Scientist: The target is the probable excisionase HkaC: MQNDNHPDSLVDMKFMVRDSGFTSKYFYSQIKAGKLTPPQKFGRASRWPYQNYQNWKNQYLNPEKQKN

The starting antibody Fv, its heavy (HC) and light (LC) chains each numbered sequentially, is: VH: EVQLVESGGGLVQPGRSLRLSCAASGFQIEYYILHWVRQVPGKGLEWVSGIYGVDDAYGYVKSVKGRFTISRDNAKNSLYLQMNSLRAEDTALYYCVKFDNYPAPYHNSDSWGQGTLVTVSS VL: DIQMTQSPSTLSASVGDRVTITCRASQSLSYYRAWYQQKPGKAPKFLIYKDSNSHRGTPSRFSGSGDGTEFSLTISSLQPDDFATYYCLEESSSVYTFGQGTKVEIK

This is the structural model for those sequences.
Amino acid sequence: MQNDNHPDSLVDMKFMVRDSGFTSKYFYSQIKAGKLTPPQKFGRASRWPYQNYQNWKNQYLNPEKQKN
Amino acid sequence: EVQLVESGGGLVQPGRSLRLSCAASGFQIEYYILHWVRQVPGKGLEWVSGIYGVDDAYGYVKSVKGRFTISRDNAKNSLYLQMNSLRAEDTALYYCVKFDNYPAPYHNSDSWGQGTLVTVSS
Amino acid sequence: DIQMTQSPSTLSASVGDRVTITCRASQSLSYYRAWYQQKPGKAPKFLIYKDSNSHRGTPSRFSGSGDGTEFSLTISSLQPDDFATYYCLEESSSVYTFGQGTKVEIK
């Protein structure tokens, strides 16, 4: 899995849900709270850079170090 | 504190229906993927179903597709399994489960309920 | 449809032994793999997730590894508390499949 995800690769909501175990409702709450970047839009499709998802994951795993 | 408490099991005849419930506390179920897992006493574990999100697909093991329906009520913080057309092979202890791919960095402990027993017998 | 084979079904071992339990899946791409320990009359206990990540409280003697369609649980020095049944779990295409289980018994 890690070898197939270049930092500039795009992931969708389904990927993030399956990788994290959180629901889409959780991720939209994280966007609203400013903790996850909004998606890039490709027509009706929503995508996130893999690096942006990994940055969110790092903040989640290390909340004491991520003030604001 | 995270807790999952299953209920609704019992003895039923083949062909009948039963609805299992799982009351969750200590977390909001709308944010987590939740599952039903069953185990015949003295036998192995079998994943039955999972609910992945509001707009995302439900998953079911092949043997229960078309007969079982997973659902949840976010206001009641509860997960459900509607089991129709029950068969003898559905006899098992049914667990409600939260798998945690990224364990919270703080004090969450339980991800399985105690189970509720379903017996399908003439 | 995921085909999952867990081996061995039963393993007889002594305290201090190194034991390895293996699961093979029919598909190579997986978003979730895990190992569980279960003792009689108890709910399963989570040990290892995503191949090699230990759950909080898992003793260091438990380690996991994975490569393609195969993933393993190793107990480096078996302790009396480790005699139990172990299950692998894999997710593919929104379907989860448990292995058949490995009962680790005292030799």
């Amino acid at each position: 899995m890690q070898n197939d995800n270049h930092p500039d690769s795009l992931v969708d909501m389904k990927f993030m849900v399956r990788d994290s175990g959180f629901t889409s409702k959780y991720f939209y709450s994280q966007i609203k709270a400013g903790k996850l970047t909004p998606p890039q839009k490709f027509g009706r499709a929503s995508r996130w850079p893999y690096q942006n998802y990994q940055n969110w994951k790092n903040q989640y795993l290390n909340p004491e170090k991520q003030k604001n | 504190e995270v807790q999952l408490v299953e209920s609704g099991g019992g003895l039923v005849q083949p062909g009948r229906s039963l609805r299992l419930s799982c009351a969750a506390s200590g977390f909001q179920i709308e944010y987590y993927i939740l599952h039903w897992v069953r185990q015949v006493p003295g036998k192995g574990l079998e994943w039955v179903s999972g609910i992945y999100g509001v707009d995302d697909a439900y998953g079911y093991v092949k043997s229960v597709k078309g007969r079982f329906t997973i659902s949840r009520d976010n206001a009641k913080n509860s997960l459900y399994l509607q089991m129709n057309s029950l068969r003898a092979e559905d006899t098992a202890l049914y667990y409600c489960v939260k798998f945690d791919n990224y364990p919270a960095p703080y004090h969450n402990s339980d991800s399985w309920g105690q189970g509720t027993l379903v017996t399908v017998s003439s | 449809d995921i085909q999952m084979t867990q081996s061995p079904s039963t393993l007889s071992a002594s305290v201090g032994d190194r034991v390895t339990i293996t699961c093979r899946a029919s598909q190579s791409l997986s978003y979730y793999r895990a190992w569980y320990q279960q003792k009689p009359g108890k709910a399963p206990k989570f040990l290892i997730y995503k191949d090699s990540n230990s759950h909080r409280g898992t003793p260091s003697r438990f380690s996991g590894s994975g490569d393609g369609t195969e993933f393993s649980l190793t107990i480096s020095s078996l302790q009396p508390d480790d005699f139990a049944t172990y299950y692998c779990l894999e997710e593919s295409s929104s379907v989860y499949t448990f292995g058949q289980g490995t009962k680790v018994e005292i030799k």

Colleague: All structures and binding effects here are computed predictions, not measurements.

Scientist: The first candidate has asparagine in place of HC Tyr31, phenylalanine for HC Tyr32 and proline for HC Ala104. Tyr31 lies against target Lys25 and Tyr26, with a backbone hydrogen bond to Thr23. Tyr32 meets Phe22, and Ala104 grazes Tyr60. Would these disrupt binding?

Colleague: Yes, predicted binding is severely disrupted. No reliable bound arrangement emerges, so the cause is unclear.

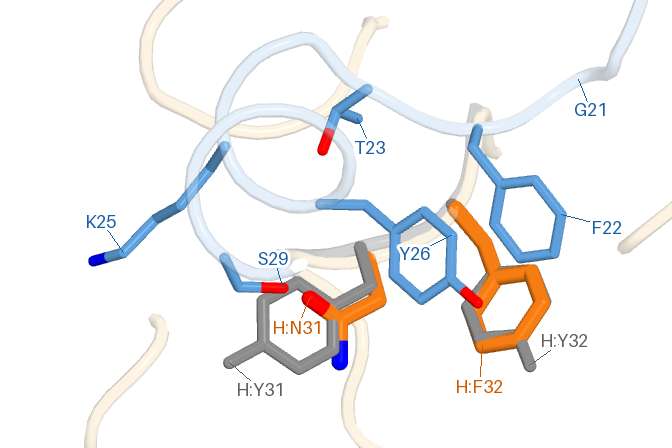
HC Tyr31 to asparagine and Tyr32 to phenylalanine, overlaid on the earlier pose near target Phe22, Lys25 and Tyr26, with old side chains gray, new ones orange and target residues blue. Only one of the repeated predictions is pictured each time, with dashes for its possible hydrogen bonds; the text follows the consensus of the predictions, so the two can differ.

Scientist: Take asparagine in place of HC Glu30, serine for HC Asp56 and asparagine for HC Tyr102. Glu30 forms a salt bridge with target Lys25, and Asp56 has no steady contact. Tyr102 hydrogen-bonds to Asp19, Tyr53 and Lys57 and touches Ser20, Tyr60 and Leu61. Stronger or weaker?

Colleague: Weaker, by prediction, again without a dependable pose. Losing the salt bridge or the large side chain at 102 could be responsible.

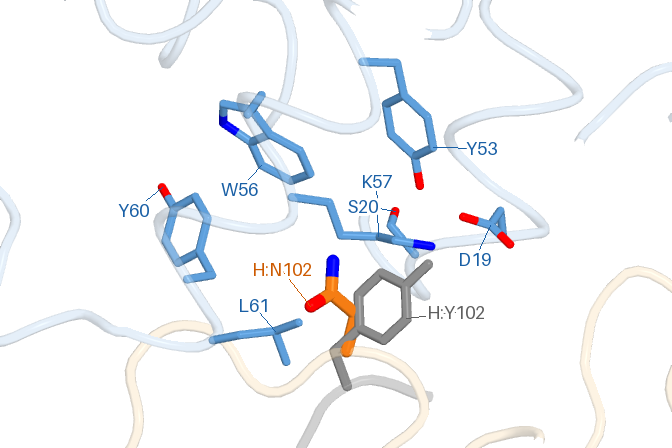
HC Tyr102 to asparagine, near target Asp19, Tyr53, Lys57 and Tyr60.

Scientist: What about glutamine in place of HC Asn101, leucine for HC Tyr102 and tyrosine for LC Ser92? Asn101 hydrogen-bonds to the backbone of target Arg18 and Asp19, Tyr102 sits beside it in the third HC loop, and Ser92 skims Arg18. Do they affect binding at all?

Colleague: Yes, they're predicted to strengthen it, and this becomes the current lead. Gln101 keeps the Arg18 bond and touches Gly21, while Tyr92 makes no lasting contact. Leu102 gives up tyrosine's hydrogen bonds and nestles against Ser20, Trp56, Lys57 and Tyr60. That largely nonpolar surface may suit leucine, though no substitution is isolated. LC Lys50 also ends up near the like-charged target Lys57.

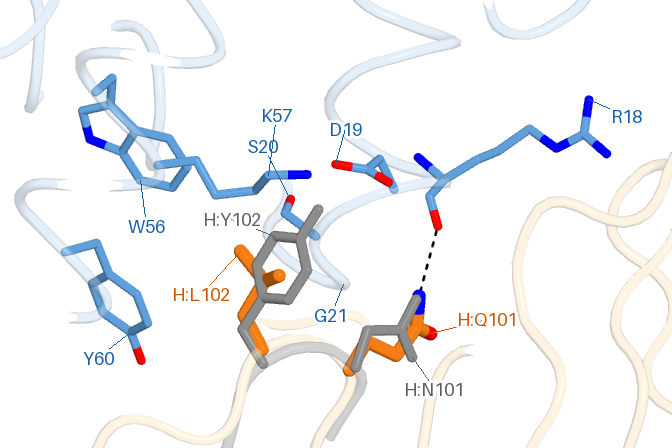
HC Tyr102 to leucine and Asn101 to glutamine, near target Arg18, Trp56, Lys57 and Tyr60.

Scientist: Consider leucine in place of HC Tyr31, which rests on target Lys25 and Tyr26, with asparagine for LC Ser93 and glutamate for LC Ser94, both just brushing Arg18. Is the association less stable?

Colleague: Yes, it's modeled as less stable than the current lead's. Leu31 keeps the same partners, Asn93 still brushes Arg18, and Glu94 gains a salt bridge with target Lys14, so the contacts don't explain it.

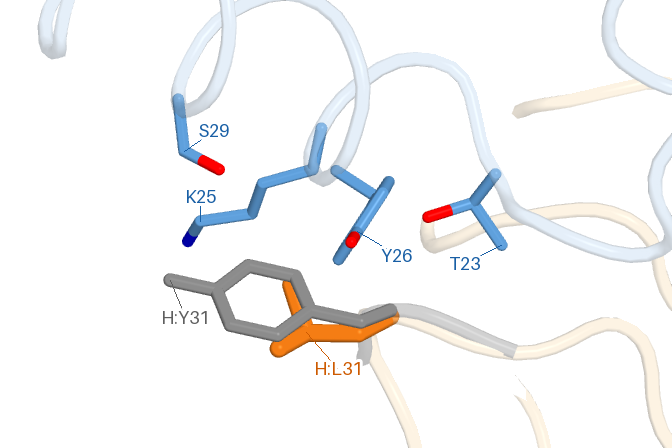
HC Tyr31 to leucine, beside target Thr23, Lys25 and Tyr26.

Scientist: Now valine in place of HC Ile33, aspartate for HC Tyr52 and glutamine for LC Glu91. Ile33 touches target Val17 and bonds backbone to backbone with Gly21. Tyr52 has no stable partner, and Glu91 forms a salt bridge with Arg18. Could these boost binding?

Colleague: Yes, they likely do, and this is the new current lead. Val33 loses Val17 but keeps Gly21, Asp52 grazes Thr23, and Gln91 hydrogen-bonds to Arg18's backbone. HC Tyr58 now meets Arg18, and LC Tyr31 reaches Asp19. A closer fit around Arg18 may outweigh the lost salt bridge.

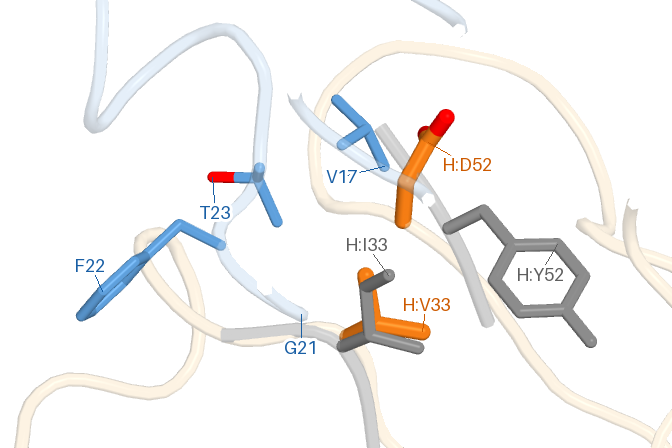
HC Ile33 to valine and Tyr52 to aspartate, near target Val17, Gly21 and Thr23.

Scientist: Would asparagine in place of HC Tyr31, phenylalanine for HC Tyr32 and glutamine for HC Asp100 disrupt binding? The tyrosines cover target Phe22, Lys25 and Tyr26, while Asp100 has no steady contact.

Colleague: Yes, predicted binding suffers. Phe32 still meets Phe22 and Gln100 stays unengaged, but Asn31 loses Lys25, perhaps because it is too short. Despite new contacts elsewhere, LC Gln91's bond to Arg18 also goes.

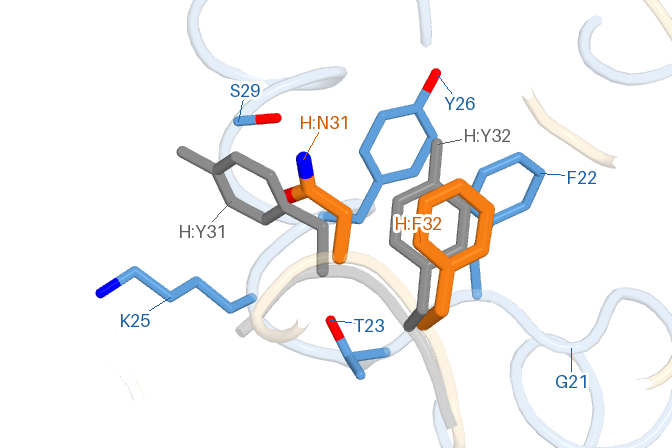
HC Tyr31 to asparagine and Tyr32 to phenylalanine, near target Phe22, Lys25 and Tyr26.

Scientist: Combine those same two tyrosine substitutions with serine in place of LC His55, which has no regular target partner. Stronger or weaker than the current lead?

Colleague: Much weaker, in the prediction. The Lys25 contact and Gln91's bond vanish again, and Ser55 finds no partner. The shared pair is suspect, but the contacts don't explain the steeper drop.

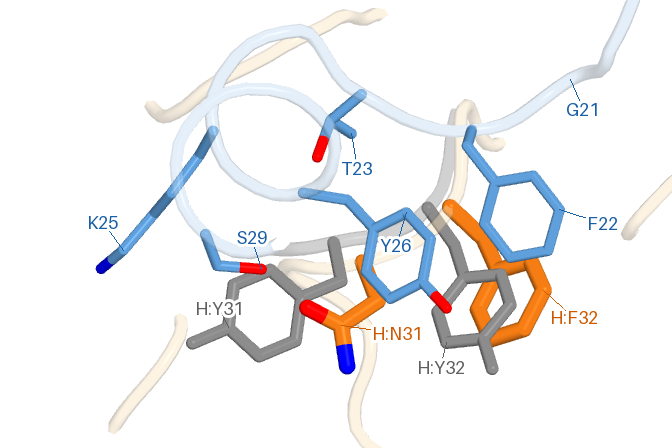
HC Tyr31 to asparagine and Tyr32 to phenylalanine, with target Phe22, Thr23 and Tyr26.

Scientist: Take aspartate in place of HC Tyr32, tyrosine for LC Asp51 and aspartate for LC Ser93. Tyr32 leans on target Phe22, Asp51 has no firm contact, and Ser93 now hydrogen-bonds to Arg18. Does binding change?

Colleague: Yes, it's predicted to weaken greatly. Asp93 makes a salt bridge with Arg18 and Tyr51 stays unengaged, while HC Leu102 loses Trp56. Asp32 still touches Phe22, but a carboxylate is probably a poor partner for that ring.

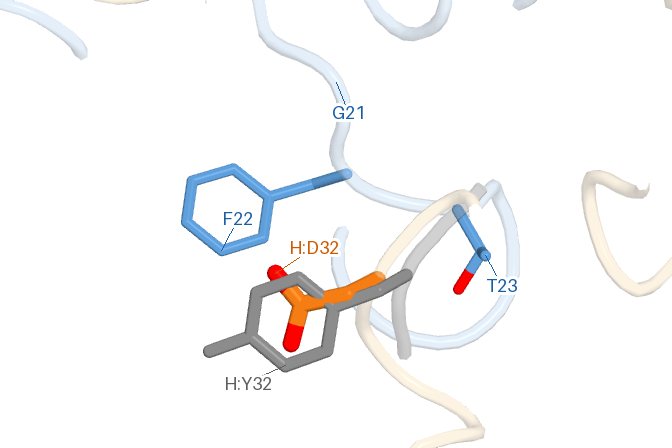
HC Tyr32 to aspartate, beside target Gly21, Phe22 and Thr23.

Scientist: Suppose there's lysine in place of HC Tyr31, tyrosine back for HC Asp52 and valine for HC Leu102. Those residues touch target Lys25 and Tyr26, graze Thr23, and meet Trp56 and Tyr60, respectively. Is the complex less stable?

Colleague: Yes, far less stable as modeled, with no trustworthy pose. Lys31 might repel Lys25 and valine may lack leucine's reach, but those are guesses.

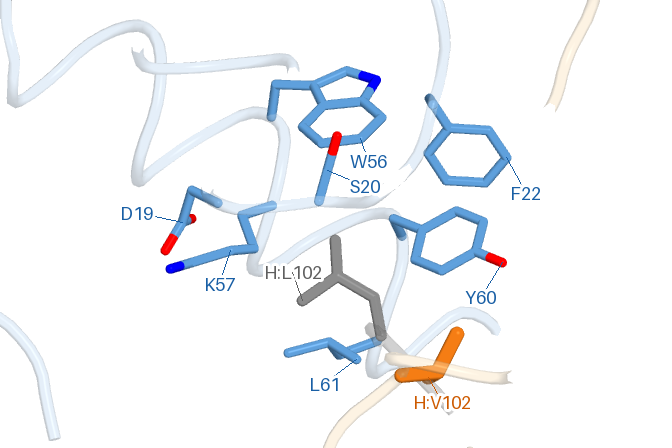
HC Leu102 to valine, overlaid on the earlier pose near target Trp56, Lys57 and Tyr60.

Scientist: Could alanine in place of HC Gly53, proline for HC Tyr58 and phenylalanine for LC Leu29 boost binding? Gly53 has no steady contact, Tyr58 lies against target Arg18, and Leu29 skims Asn3.

Colleague: No, they likely reduce it. Ala53 reaches Thr23 and Phe29 reaches Gln2, but Pro58 leaves Arg18. Aromatic rings pair well with arginine, so that loss may outweigh the gains.

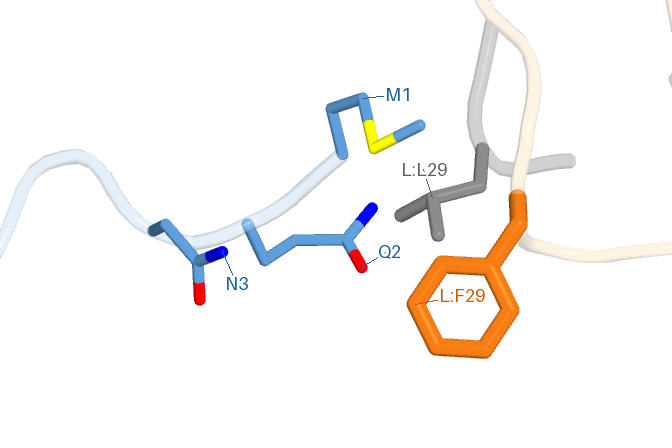
LC Leu29 to phenylalanine, near target Met1, Gln2 and Asn3.

Scientist: What about glycine in place of HC Glu30, methionine for HC His107 and tryptophan for LC Tyr31? Glu30 pairs with target Lys25, His107 brushes Tyr60, and LC Tyr31 covers Phe15, Arg18 and Asp19. Would binding be disrupted?

Colleague: Yes, it's expected to fall. Gly30 keeps a backbone bond to Thr23 but loses the salt bridge, Met107 drifts clear, and Trp31 loses Asp19. Gln91's bond goes too. Any of these could contribute.

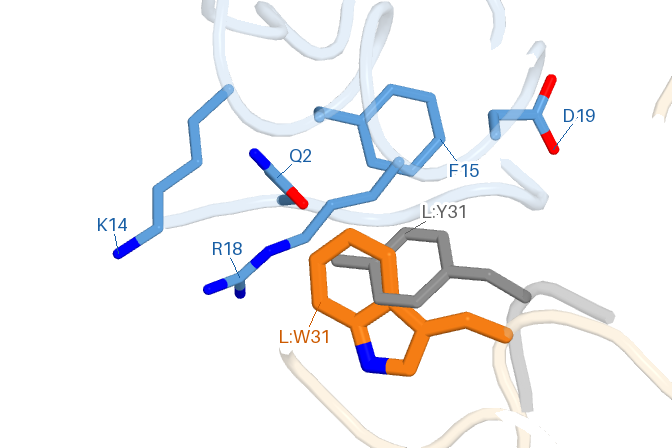
LC Tyr31 to tryptophan, near target Phe15, Arg18 and Asp19.

Scientist: Take leucine in place of HC Glu30, glutamine for HC Val33 and methionine for HC Tyr106. Glu30 has its salt bridge to target Lys25, Val33 sits on Gly21, and Tyr106 now only grazes Pro63. Stronger or weaker?

Colleague: Far weaker, by prediction. Leu30 touches Lys25 but cannot pair with its charge, and Met106 just skims Glu64. Gln33 adds hydrogen bonds to the backbone of Val17 and Phe22, yet these may not repay burying a polar group. Gln91's bond is lost again.

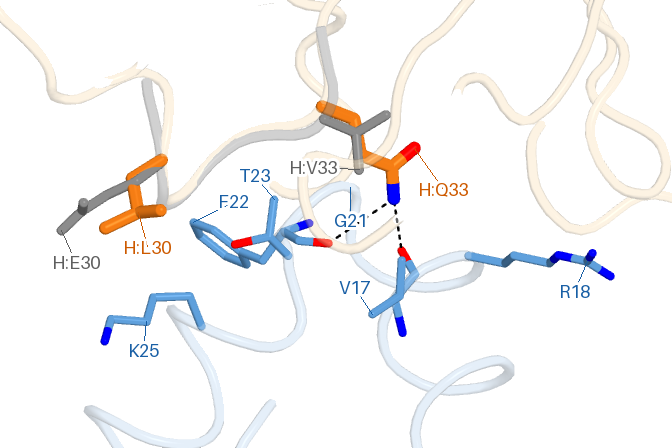
HC Val33 to glutamine and Glu30 to leucine, near target Val17, Gly21, Phe22 and Lys25.

Scientist: Do valine in place of HC Tyr32, glycine for HC Val33 and glutamate for HC Leu102 do anything to binding? The originals meet target Phe22, Gly21 and the Trp56–Tyr60 patch, respectively.

Colleague: Yes, predicted binding drops sharply, and the pose is uncertain. Removing nonpolar surface at both sites is a plausible cause.

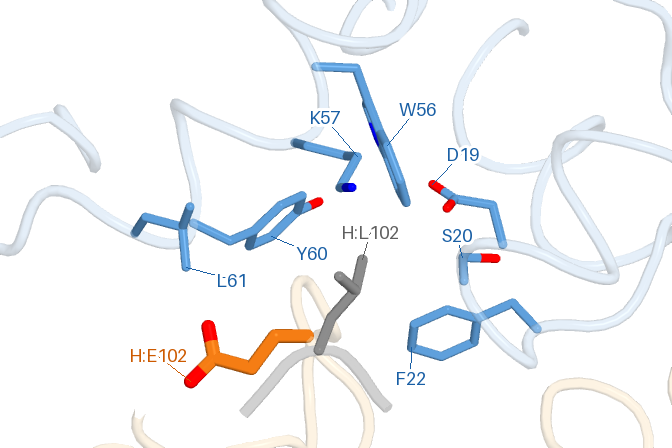
HC Leu102 to glutamate, near target Trp56, Lys57 and Tyr60.

Scientist: Consider leucine in place of HC Tyr31, arginine for HC Tyr32 and glycine for HC Leu102, which currently cover target Lys25 and Tyr26, Phe22, and that same patch. Is the association less stable?

Colleague: Yes, it's computed to be much less stable. Leu31 keeps its partners, and Arg32 retains Phe22 and adds a bond to Gly21's backbone. Gly102 loses all steady contact, probably leaving the patch poorly covered.

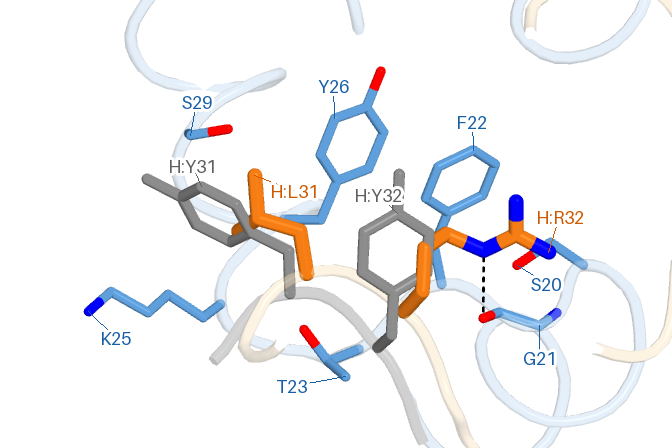
HC Tyr31 to leucine and Tyr32 to arginine, near target Gly21, Phe22, Lys25 and Tyr26.

Scientist: Could arginine in place of HC Tyr32, lysine for HC Pro103 and leucine for HC Pro105 boost binding? Tyr32 meets target Phe22, Pro103 grazes Leu61, and Pro105 rests on Pro63.

Colleague: No, they likely reduce it greatly. Arg32 again bonds to Gly21 and Lys103 still grazes Leu61, but Leu105 loses Pro63 and Gln91's bond disappears. Removing the prolines may loosen the loop.

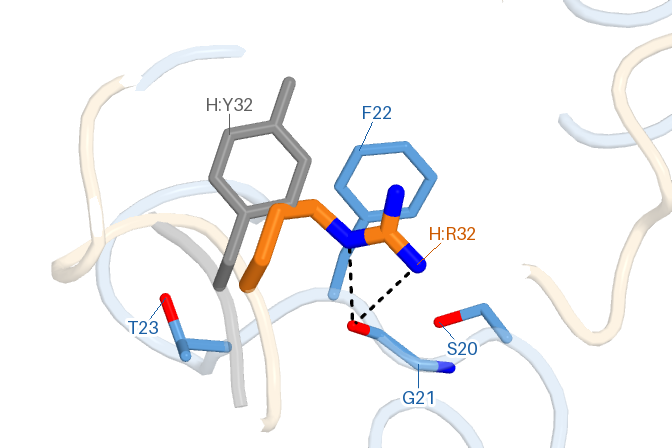
HC Tyr32 to arginine, beside target Ser20, Gly21 and Phe22.

Scientist: Which design comes out best?

Colleague: The fifth candidate, carrying HC Val33, Asp52, Gln101 and Leu102 with LC Gln91 and Tyr92. It is predicted to bind far better than the start, with moderate confidence in its interface: VH: EVQLVESGGGLVQPGRSLRLSCAASGFQIEYYVLHWVRQVPGKGLEWVSGIDGVDDAYGYVKSVKGRFTISRDNAKNSLYLQMNSLRAEDTALYYCVKFDQLPAPYHNSDSWGQGTLVTVSS VL: DIQMTQSPSTLSASVGDRVTITCRASQSLSYYRAWYQQKPGKAPKFLIYKDSNSHRGTPSRFSGSGDGTEFSLTISSLQPDDFATYYCLEQYSSVYTFGQGTKVEIK

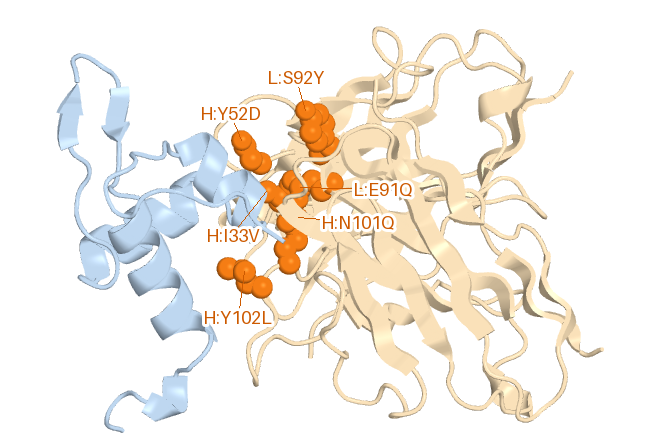
The whole final complex, target pale blue and binder pale orange, with side chains that differ from the start as orange spheres.

Scientist: So what does this target want?

Colleague: Along target Gly21 to Tyr26, the predictions favor glutamate at HC 30 facing Lys25, tyrosines at HC 31 and 32, and a compact nonpolar residue at HC 33. Against Trp56, Lys57 and Tyr60 they favor leucine at HC 102, with Pro105 meeting Pro63. Around Arg18 they favor tyrosines at HC 58 and LC 31, and glutamines at HC 101 and LC 91 bonding to its backbone.

They argue against replacing HC Tyr31 or Tyr32, removing Glu30's charge, or putting small or polar residues at HC 102. An added salt bridge or hydrogen bond is no guarantee of a predicted gain. Because the substitutions always come in groups, each preference remains an inference.